Interviewer: The target is a Bacterial toxin 44 domain-containing protein from Bacillaceae, and the sequence may be one domain of it: MLSNTVKHFKYPNEVSKKIGWLLAEVIFTQWQVETAHFTSKNFKKNNNFAGQTCHPGLPLSSRGTVKPKSEGGYYIKYDDPIKGYVDFVLSHSRYDKVKTYKTANEQFKEKKDQEESK
The binder is an 80-residue minibinder, and this is the starting design: NLSKKEYKNLIKKKLKKAQKPKLGKYISDKSIDHLIEAYAGDKDGLRYAKFYLQVIAEYTDLTEKDIDEVLELYKKIQNN

Co-folded model of the target and the binder:
């Protein structure tokens, strides 16, 4: 019983341990929503679990597929989706407030608010 | 007492409410099957199932009562 869902379920636990403060159920839920249950083009083409977007400081080789015209820009393309997600979360100060919370509801709401506010 | 397969079928029937989204979001039959297998196959699966279902309930016809019933059915699978 080695489905893609079983494999992707293991990865939120691994990512949670690597980040240290982000709960695995928050990661799992974000990935399910952001990838349409691991079927989205962004996930399949870019190894991008979370709809993360290129910023001007990234090299052009990091540019993945183009985002919808209404949003603009490019999704980040990762070679290693686990490392990519971990590094993104740990390198952005917008998540500093998220790590002050101990419950999944608080973390998910704050993380969503930070990601939607730019 | 029901078999694990029968409990999984009951969960699937409950989760079908998530396929009628209030805001245009939905999950497919394949996604439901994947979620059932993922949650049943891991001891942390109940915590993940509870949280995920609570989040998507904002966008679907899924109710808190439905979530509670699904979690009880998962407990039956894990204890069986």
């Amino acid at each position: 019983m080695l489905s893609n869902t079983v494999k992707h379920f293991k990865y939120p636990n691994e990512v949670s341990k690597k980040i240290g403060w982000l709960l695995a159920e928050v990661i799992f839920t974000q990935w399910q929503v952001e990838t349409a249950h691991f079927t989205s083009k962004n996930f399949k083409k870019n190894n991008n679990f979370a709809g993360q977007t290129c910023h001007p400081g990234l090299p052009l080789s990091s540019r993945g597929t183009v985002k919808p015209k209404s949003e603009g820009g490019y999704y980040i393309k990762y070679d290693d989706p686990i490392k990519g997600y971990v590094d993104f979360v740990l390198s952005h100060s917008r998540y500093d407030k998220v790590k002050t919370y101990k419950t999944a509801n608080e973390q998910f709401k704050e993380k969503k608010d930070q990601e939607e506010s730019k | 007492n029901l078999s694990k397969k029968e409990y999984k079928n009951l969960i699937k029937k409950k989760l079908k409410k998530a396929q009628k989204p209030k805001l245009g979001k939905y999950i497919s039959d394949k996604s439901i099957d994947h979620l059932i297998e993922a949650y049943a196959g891991d001891k942390d699966g109940l915590r993940y199932a509870k949280f995920y279902l609570q989040v998507i309930a904002e966008y679907t016809d899924l109710t808190e009562k439905d979530i509670d019933e699904v979690l009880e059915l998962y407990k039956k699978i894990q204890n069986n």
How does it sit?

Designer: Its third helix lies along the target's helices. Binder Phe51 is near the middle, against the target's Glu25, Val26, Thr29, Ala104, Asn105 and Phe108. Around it, Arg47 forms a salt bridge with target Glu25, Tyr48 covers Phe9 and Ala24, and Tyr52 hydrogen-bonds to His37. The second helix and nearby loops add lighter contacts. Nothing here has been assayed; structures and binding effects alike are a model's predictions.

Interviewer: Take Phe51Ile with Tyr52Phe and Tyr39Leu. What is at stake?

Designer: Phe51 and Tyr52 have the contacts just described, Tyr52 also touching Thr29 and Gln32, while Tyr39 rests on target Phe28. The variant is predicted to impair binding severely, and the model finds no dependable placement. One likely factor is that phenylalanine cannot replace Tyr52's hydrogen bond. The parent sequence stays.

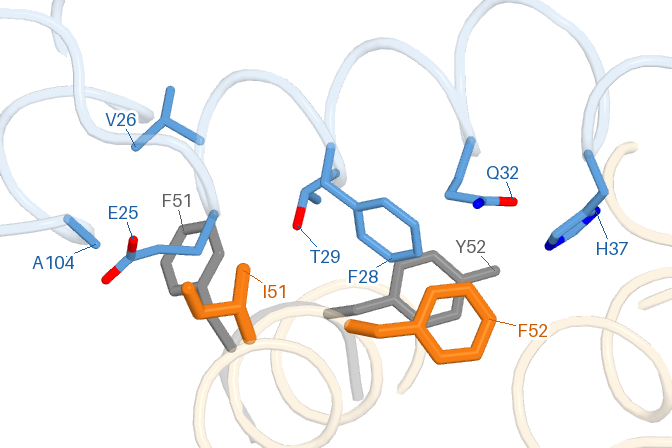
Phe51Ile and Tyr52Phe laid onto the earlier pose, with old side chains gray, new ones orange and the target's residues, including Thr29, Gln32 and His37, blue. Each close-up shows one of several predicted models, with close polar atoms joined by dashes; the description keeps to bonds found in a majority of the models.

Interviewer: Now Phe51Tyr and Tyr52Ile, which moves the hydroxyl from one position to the other.

Designer: The same two contact sets are at risk. This pair is strongly disfavored by the calculation, again without a reliable pose. Isoleucine has neither a ring nor a polar group to offer His37, which probably hurts. The parent is unchanged.

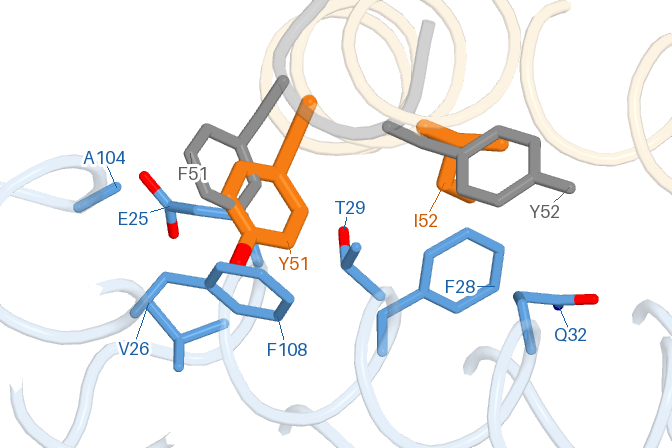
Phe51Tyr and Tyr52Ile laid onto the earlier pose, near the target's Val26, Thr29, Gln32 and Phe108.

Interviewer: Next, Tyr48Ala, Phe51Asp and Tyr52Leu together.

Designer: That also alters Tyr48, which lies on target Phe9, Ala24 and Glu25. Binding is predicted to be much weaker, with the interface unresolved. Aspartate would bring negative charge close to target Glu25, a plausible penalty. We keep the parent sequence.

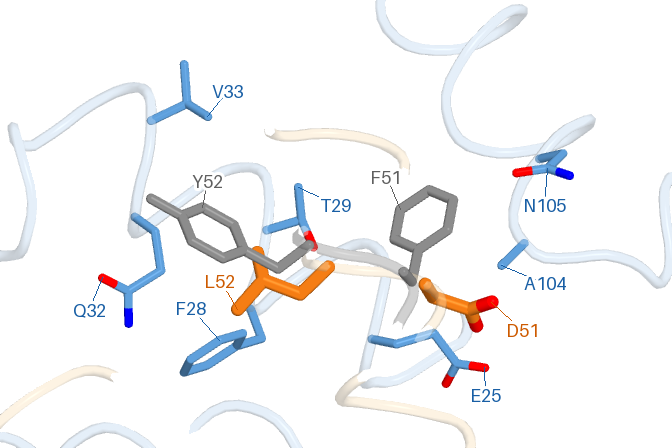
Phe51Asp and Tyr52Leu laid onto the earlier pose, near the target's Glu25, Thr29, Gln32 and Ala104.

Interviewer: What about His34Asn, Phe51Ser and Tyr52Glu?

Designer: His34, on the second helix, touches only target Thr5; the other two are the familiar central pair. The calculation puts this variant far below the parent, which remains in place, and gives no trustworthy contacts. Serine is small and polar, so it probably cannot fill phenylalanine's place.

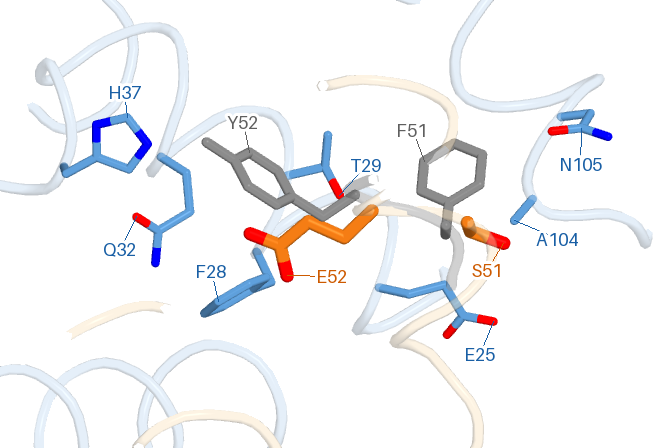
Tyr52Glu and Phe51Ser laid onto the earlier pose, near the target's Glu25, Gln32, His37 and Asn105.

Interviewer: And His34Ser, Phe51Gln, Tyr52Thr?

Designer: The same three positions, so the same contacts are in play. Predicted binding drops heavily, and the model cannot settle the complex. Glutamine is longer than serine but still polar, a likely mismatch beside target Val26 and Phe108. The parent carries on.

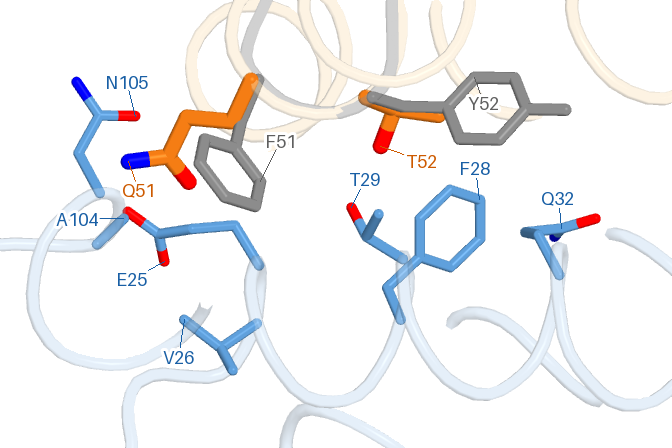
Phe51Gln and Tyr52Thr laid onto the earlier pose, near the target's Val26, Thr29, Gln32 and Ala104.

Interviewer: Tyr48Phe, Phe51Ser and Tyr52Phe keep two of the three rings.

Designer: They remove two hydroxyls and the central ring. The variant is predicted to impair binding, though less drastically than those before it, and the parent stands. Its pose is uncertain, so the contacts cannot say why the loss is smaller.

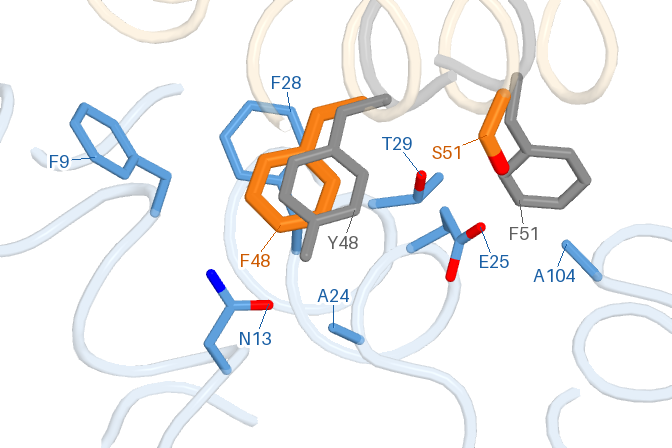
Tyr48Phe and Phe51Ser near the target's Phe9, Ala24, Glu25 and Thr29.

Interviewer: Now leave the center alone: His34Asn, Tyr39Leu and Tyr59Lys.

Designer: His34 touches Thr5, Tyr39 touches Phe28, and Tyr59, late in the third helix, hydrogen-bonds to target Lys112. This variant is predicted to improve binding, and it becomes the parent sequence. Asn34 and Leu39 keep their predecessors' contacts, while Lys59 makes no steady one. The gain is therefore not explained by the contacts, and the three substitutions cannot be separated.

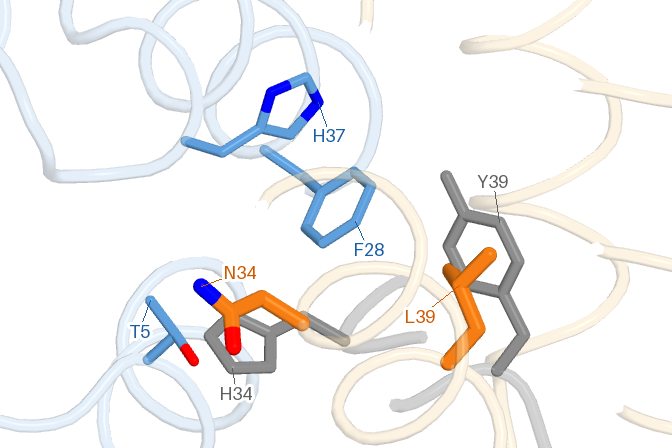
His34Asn and Tyr39Leu near the target's Thr5, Phe28 and His37.

Interviewer: On that new parent, Gln19Phe and Ser31Gln.

Designer: Gln19 has no steady contact, and Ser31 rests on target His37. The pair is favored by the calculation and carried forward. The binder shifts: Gln31 now hydrogen-bonds to target Gln32 through both its side chain and its backbone, and Asn34 bonds to Gln32 too. In exchange, Leu39 leaves Phe28 and Tyr52 loses its bond to His37. Glutamine's longer polar side chain may help; Phe19 still touches nothing steadily.

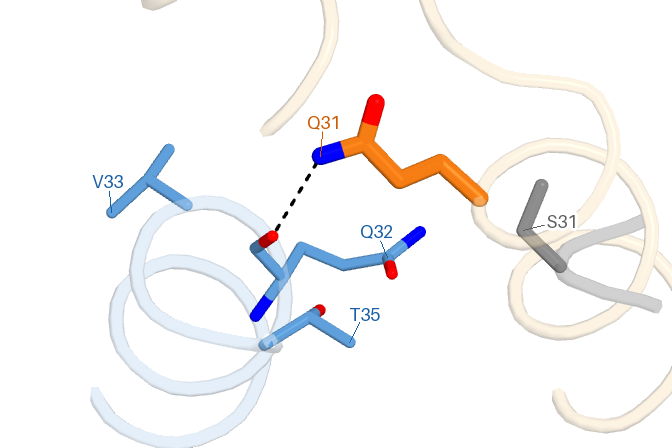
Ser31Gln near the target's Gln32, Val33 and Thr35, with the old binder laid onto the new pose.

Interviewer: Asn34Ile with Tyr52Phe?

Designer: Asn34 now sits against target Phe9 and bonds to Gln32; Tyr52 covers Phe28, Thr29 and Gln32. Predicted binding falls sharply, the pose is lost, and the parent is kept. Isoleucine cannot make asparagine's side-chain hydrogen bond, which may contribute.

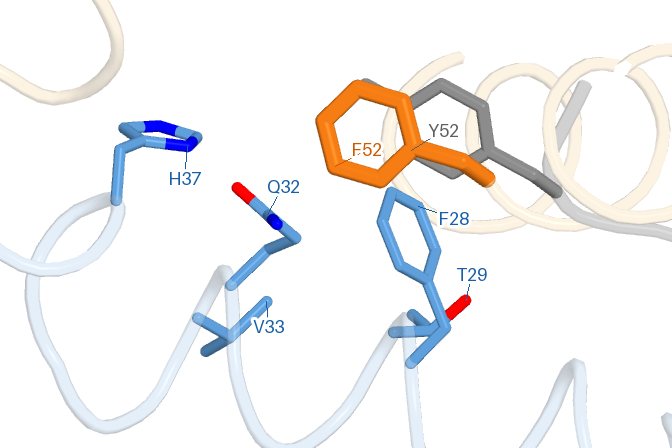
Tyr52Phe near the target's Phe28, Thr29, Gln32 and His37.

Interviewer: Asp44Gly and Phe51Met. Methionine is at least greasy.

Designer: Asp44 only grazes target Asn13, whereas Phe51 still holds its central contacts. The variant is heavily disfavored, with no dependable interface, so the parent holds. Methionine is hydrophobic but has no aromatic ring, and that may matter here; glycine's flexibility in a helix could also contribute.

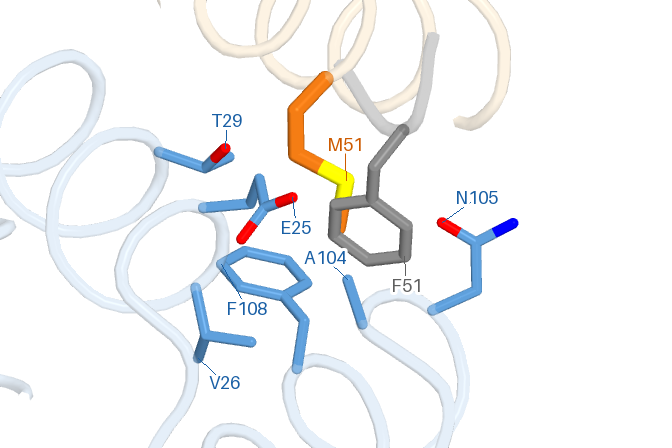
Phe51Met near the target's Glu25, Thr29, Ala104 and Phe108.

Interviewer: Leu35Glu, Tyr48Leu, Phe51Tyr?

Designer: Leu35 lies on target Phe28, and Tyr48 now spans Pro12, Ala24, Glu25 and Phe28. The model predicts a large loss and no clear placement. Putting a charged glutamate against Phe28 is a likely problem, though all three changes are entangled. The parent sequence continues.

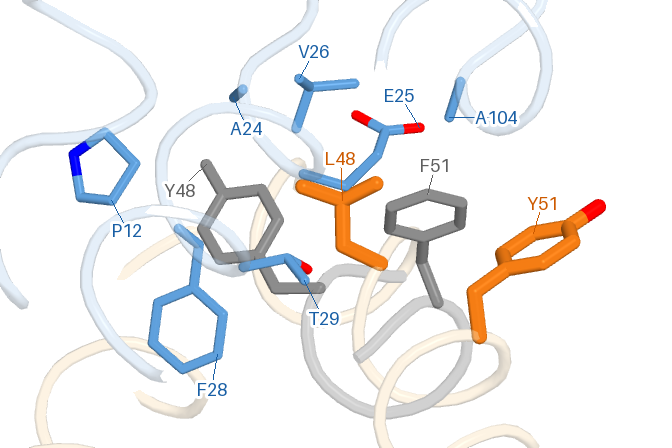
Phe51Tyr and Tyr48Leu laid onto the earlier pose, near the target's Pro12, Ala24, Phe28 and Thr29.

Interviewer: Gln31Leu and Val55Tyr?

Designer: Gln31 has its bonds to Gln32; Val55 touches target Thr29 and Phe108. Binding is predicted to suffer badly, so the parent stays, yet this time the pose is clear. Leu31 moves to His37, Tyr55 keeps valine's contacts, and Tyr52 regains its bond to His37. Leucine's inability to hydrogen-bond through its side chain is one possible reason.

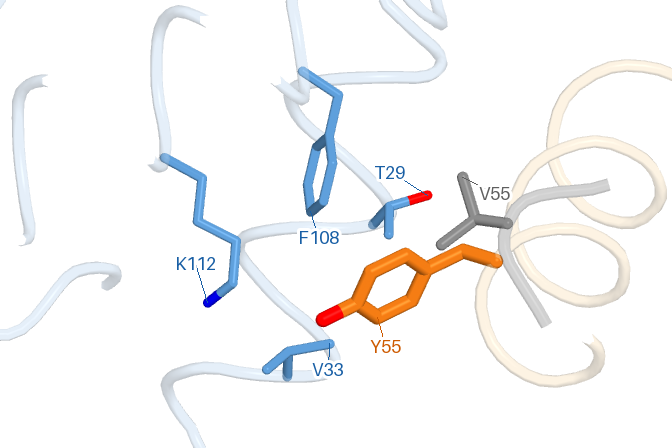
Val55Tyr near the target's Thr29, Val33, Phe108 and Lys112.

Interviewer: Tyr52Phe again, now with Glu58Asp.

Designer: Tyr52 lies on Phe28, Thr29 and Gln32, and Glu58 just reaches target Asn105 and Lys109. This is another large predicted loss, and the parent remains. Phe52 keeps Thr29 and Gln32, Asp58 loses touch, and the shifted Gln31 trades its Gln32 bonds for His37 and Thr39. Those contacts don't account for so big a drop.

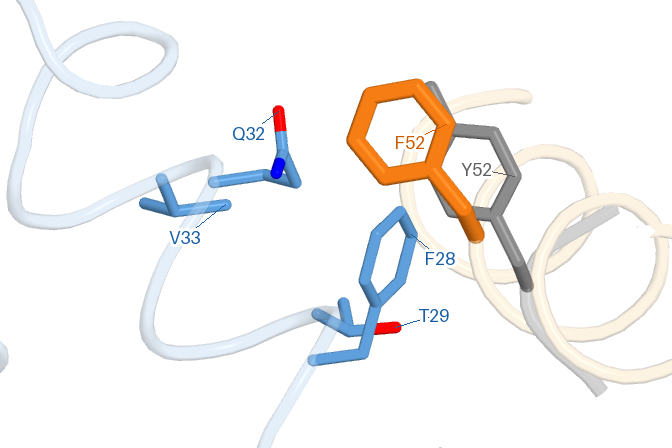
Tyr52Phe near the target's Phe28, Thr29, Gln32 and Val33.

Interviewer: Gln31Leu with Tyr48Asp?

Designer: That risks Gln31's hydrogen bonds and Tyr48's broad contact. The calculation strongly disfavors it and offers no firm pose. Aspartate beside target Glu25 would place like charges together, a probable cost. No change to the parent.

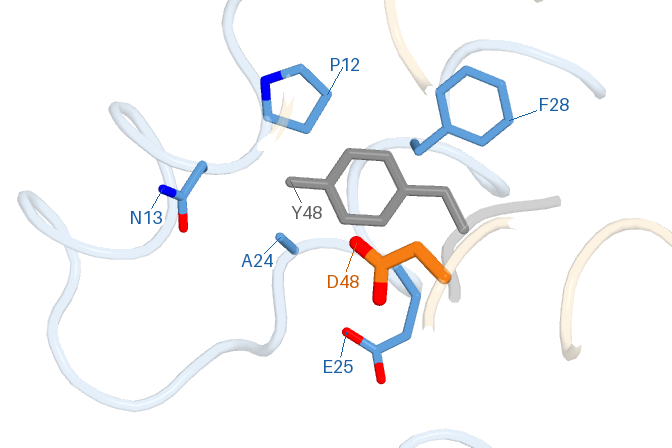
Tyr48Asp laid onto the earlier pose, near the target's Pro12, Ala24, Glu25 and Phe28.

Interviewer: Asn34Tyr and Lys59Thr?

Designer: Asn34 has Phe9 and the Gln32 bond, while Lys59 has no steady contact. The variant is predicted to impair binding, and the parent is retained. Tyr34 spreads over Phe9, Phe28, Gln32 and His37, but Leu35 loses Phe28. The larger side chain may be displacing its neighbor.

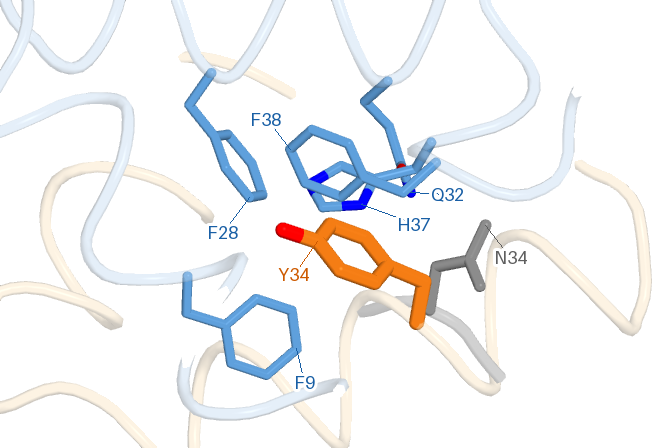
Asn34Tyr near the target's Phe9, Phe28, Gln32 and His37, with the old binder laid onto the new pose.

Interviewer: Leu35Val, Asp42Ser and Glu58Thr trim three side chains.

Designer: Leu35 touches Phe28; Asp42 skims target Lys10 and Asn13, and Glu58 skims Asn105 and Lys109. Predicted binding is worse, and the parent stays. None of the replacements keeps a steady contact. Valine is shorter than leucine, which may explain the loss of Phe28.

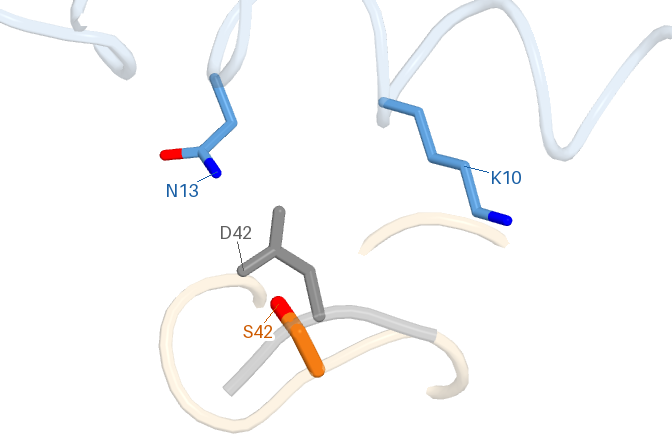
Asp42Ser near the target's Lys10 and Asn13.

Interviewer: Lys30Glu and Ala40Pro?

Designer: Neither original residue has a steady contact. This variant is predicted to improve binding by a wide margin and becomes the parent sequence. Glu30 meets target Thr39, and Gln31 swaps its Gln32 bonds for ones to Thr39 and the backbone of Ala36, while also touching His37. Pro40 contacts nothing steadily. The new polar contacts may help, but credit cannot be divided between the substitutions.

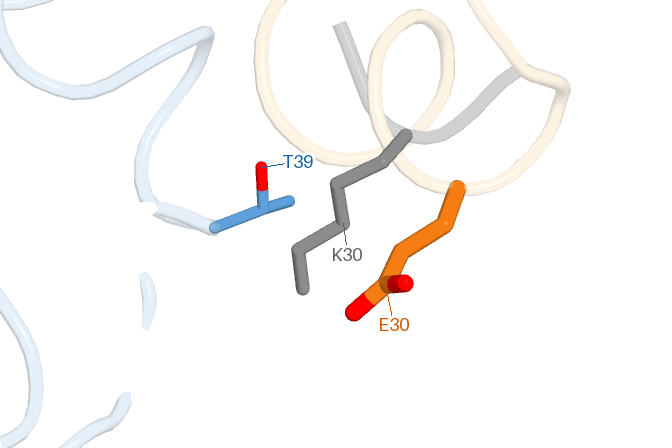
Lys30Glu near the target's Thr39, with the old binder laid onto the new pose.

Interviewer: On that parent, Leu35Arg and Ala38Arg.

Designer: Leu35 covers Phe28 and Gln32; Ala38 lightly meets a mostly greasy patch that includes target Val6, Phe9 and Phe38. The double arginine is predicted to be far worse, with no reliable pose, so the parent is kept. Two large positive charges probably suit that patch poorly, especially with target Lys10 nearby.

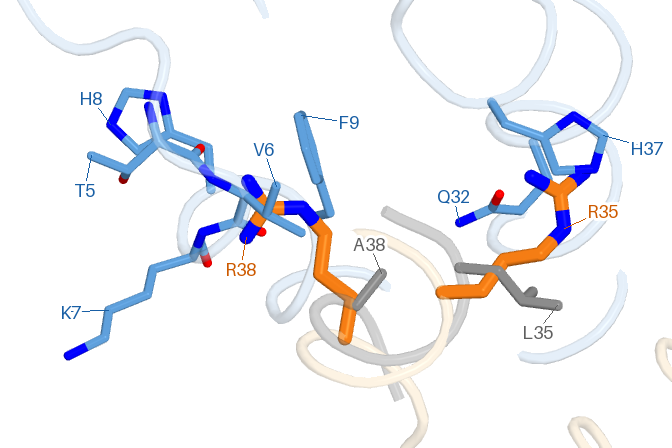
Ala38Arg and Leu35Arg laid onto the earlier pose, near the target's Val6, Phe9, Gln32 and His37.

Interviewer: Which sequence is the overall best?

Designer: The one carrying Lys30Glu and Ala40Pro, along with Gln19Phe, Ser31Gln, His34Asn, Tyr39Leu and Tyr59Lys. It is predicted to bind far better than the start: NLSKKEYKNLIKKKLKKAFKPKLGKYISDEQIDNLIEALPGDKDGLRYAKFYLQVIAEKTDLTEKDIDEVLELYKKIQNN

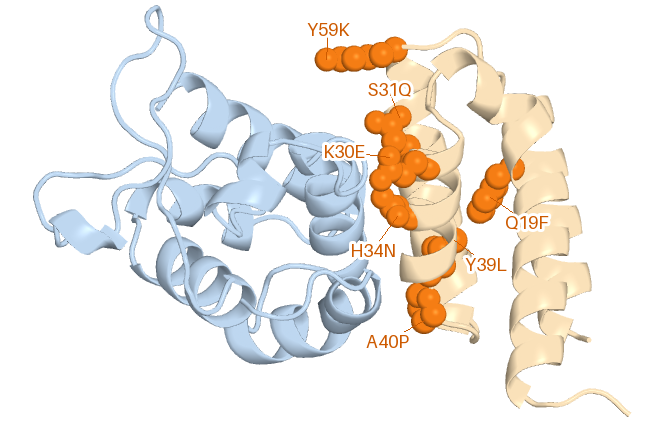
The whole final complex, with the target pale blue, the binder pale orange and the side chains that differ from the start as orange spheres.

Interviewer: So what does this target want from a binder?

Designer: The predictions favor an aromatic center on the third helix. Phe51 lies against Thr29, Ala104 and Phe108, and Ile, Met, Tyr, Ser, Gln and Asp all fare worse there. Tyr52 also looks worth keeping: even phenylalanine loses each time. So does Tyr48, though every one of these tests included other changes. Arg47 pairs with Glu25 and was never varied.

On the second helix, the predictions favor a greasy Leu35 against Phe28, with Val, Glu and Arg all disfavored in combinations. Polar Gln31 and Asn34 suit the loop from Ala36 to Thr39; in the best design, Asn34 bonds to the backbone of His37. Leucine at 31, and isoleucine or tyrosine at 34, appear only in losing variants. Ala38 seems best left small.

Avoid negative charge facing Glu25, and charge against Phe28. Lys59 remains an open question, since it sits near the like-charged Lys112 in the best design.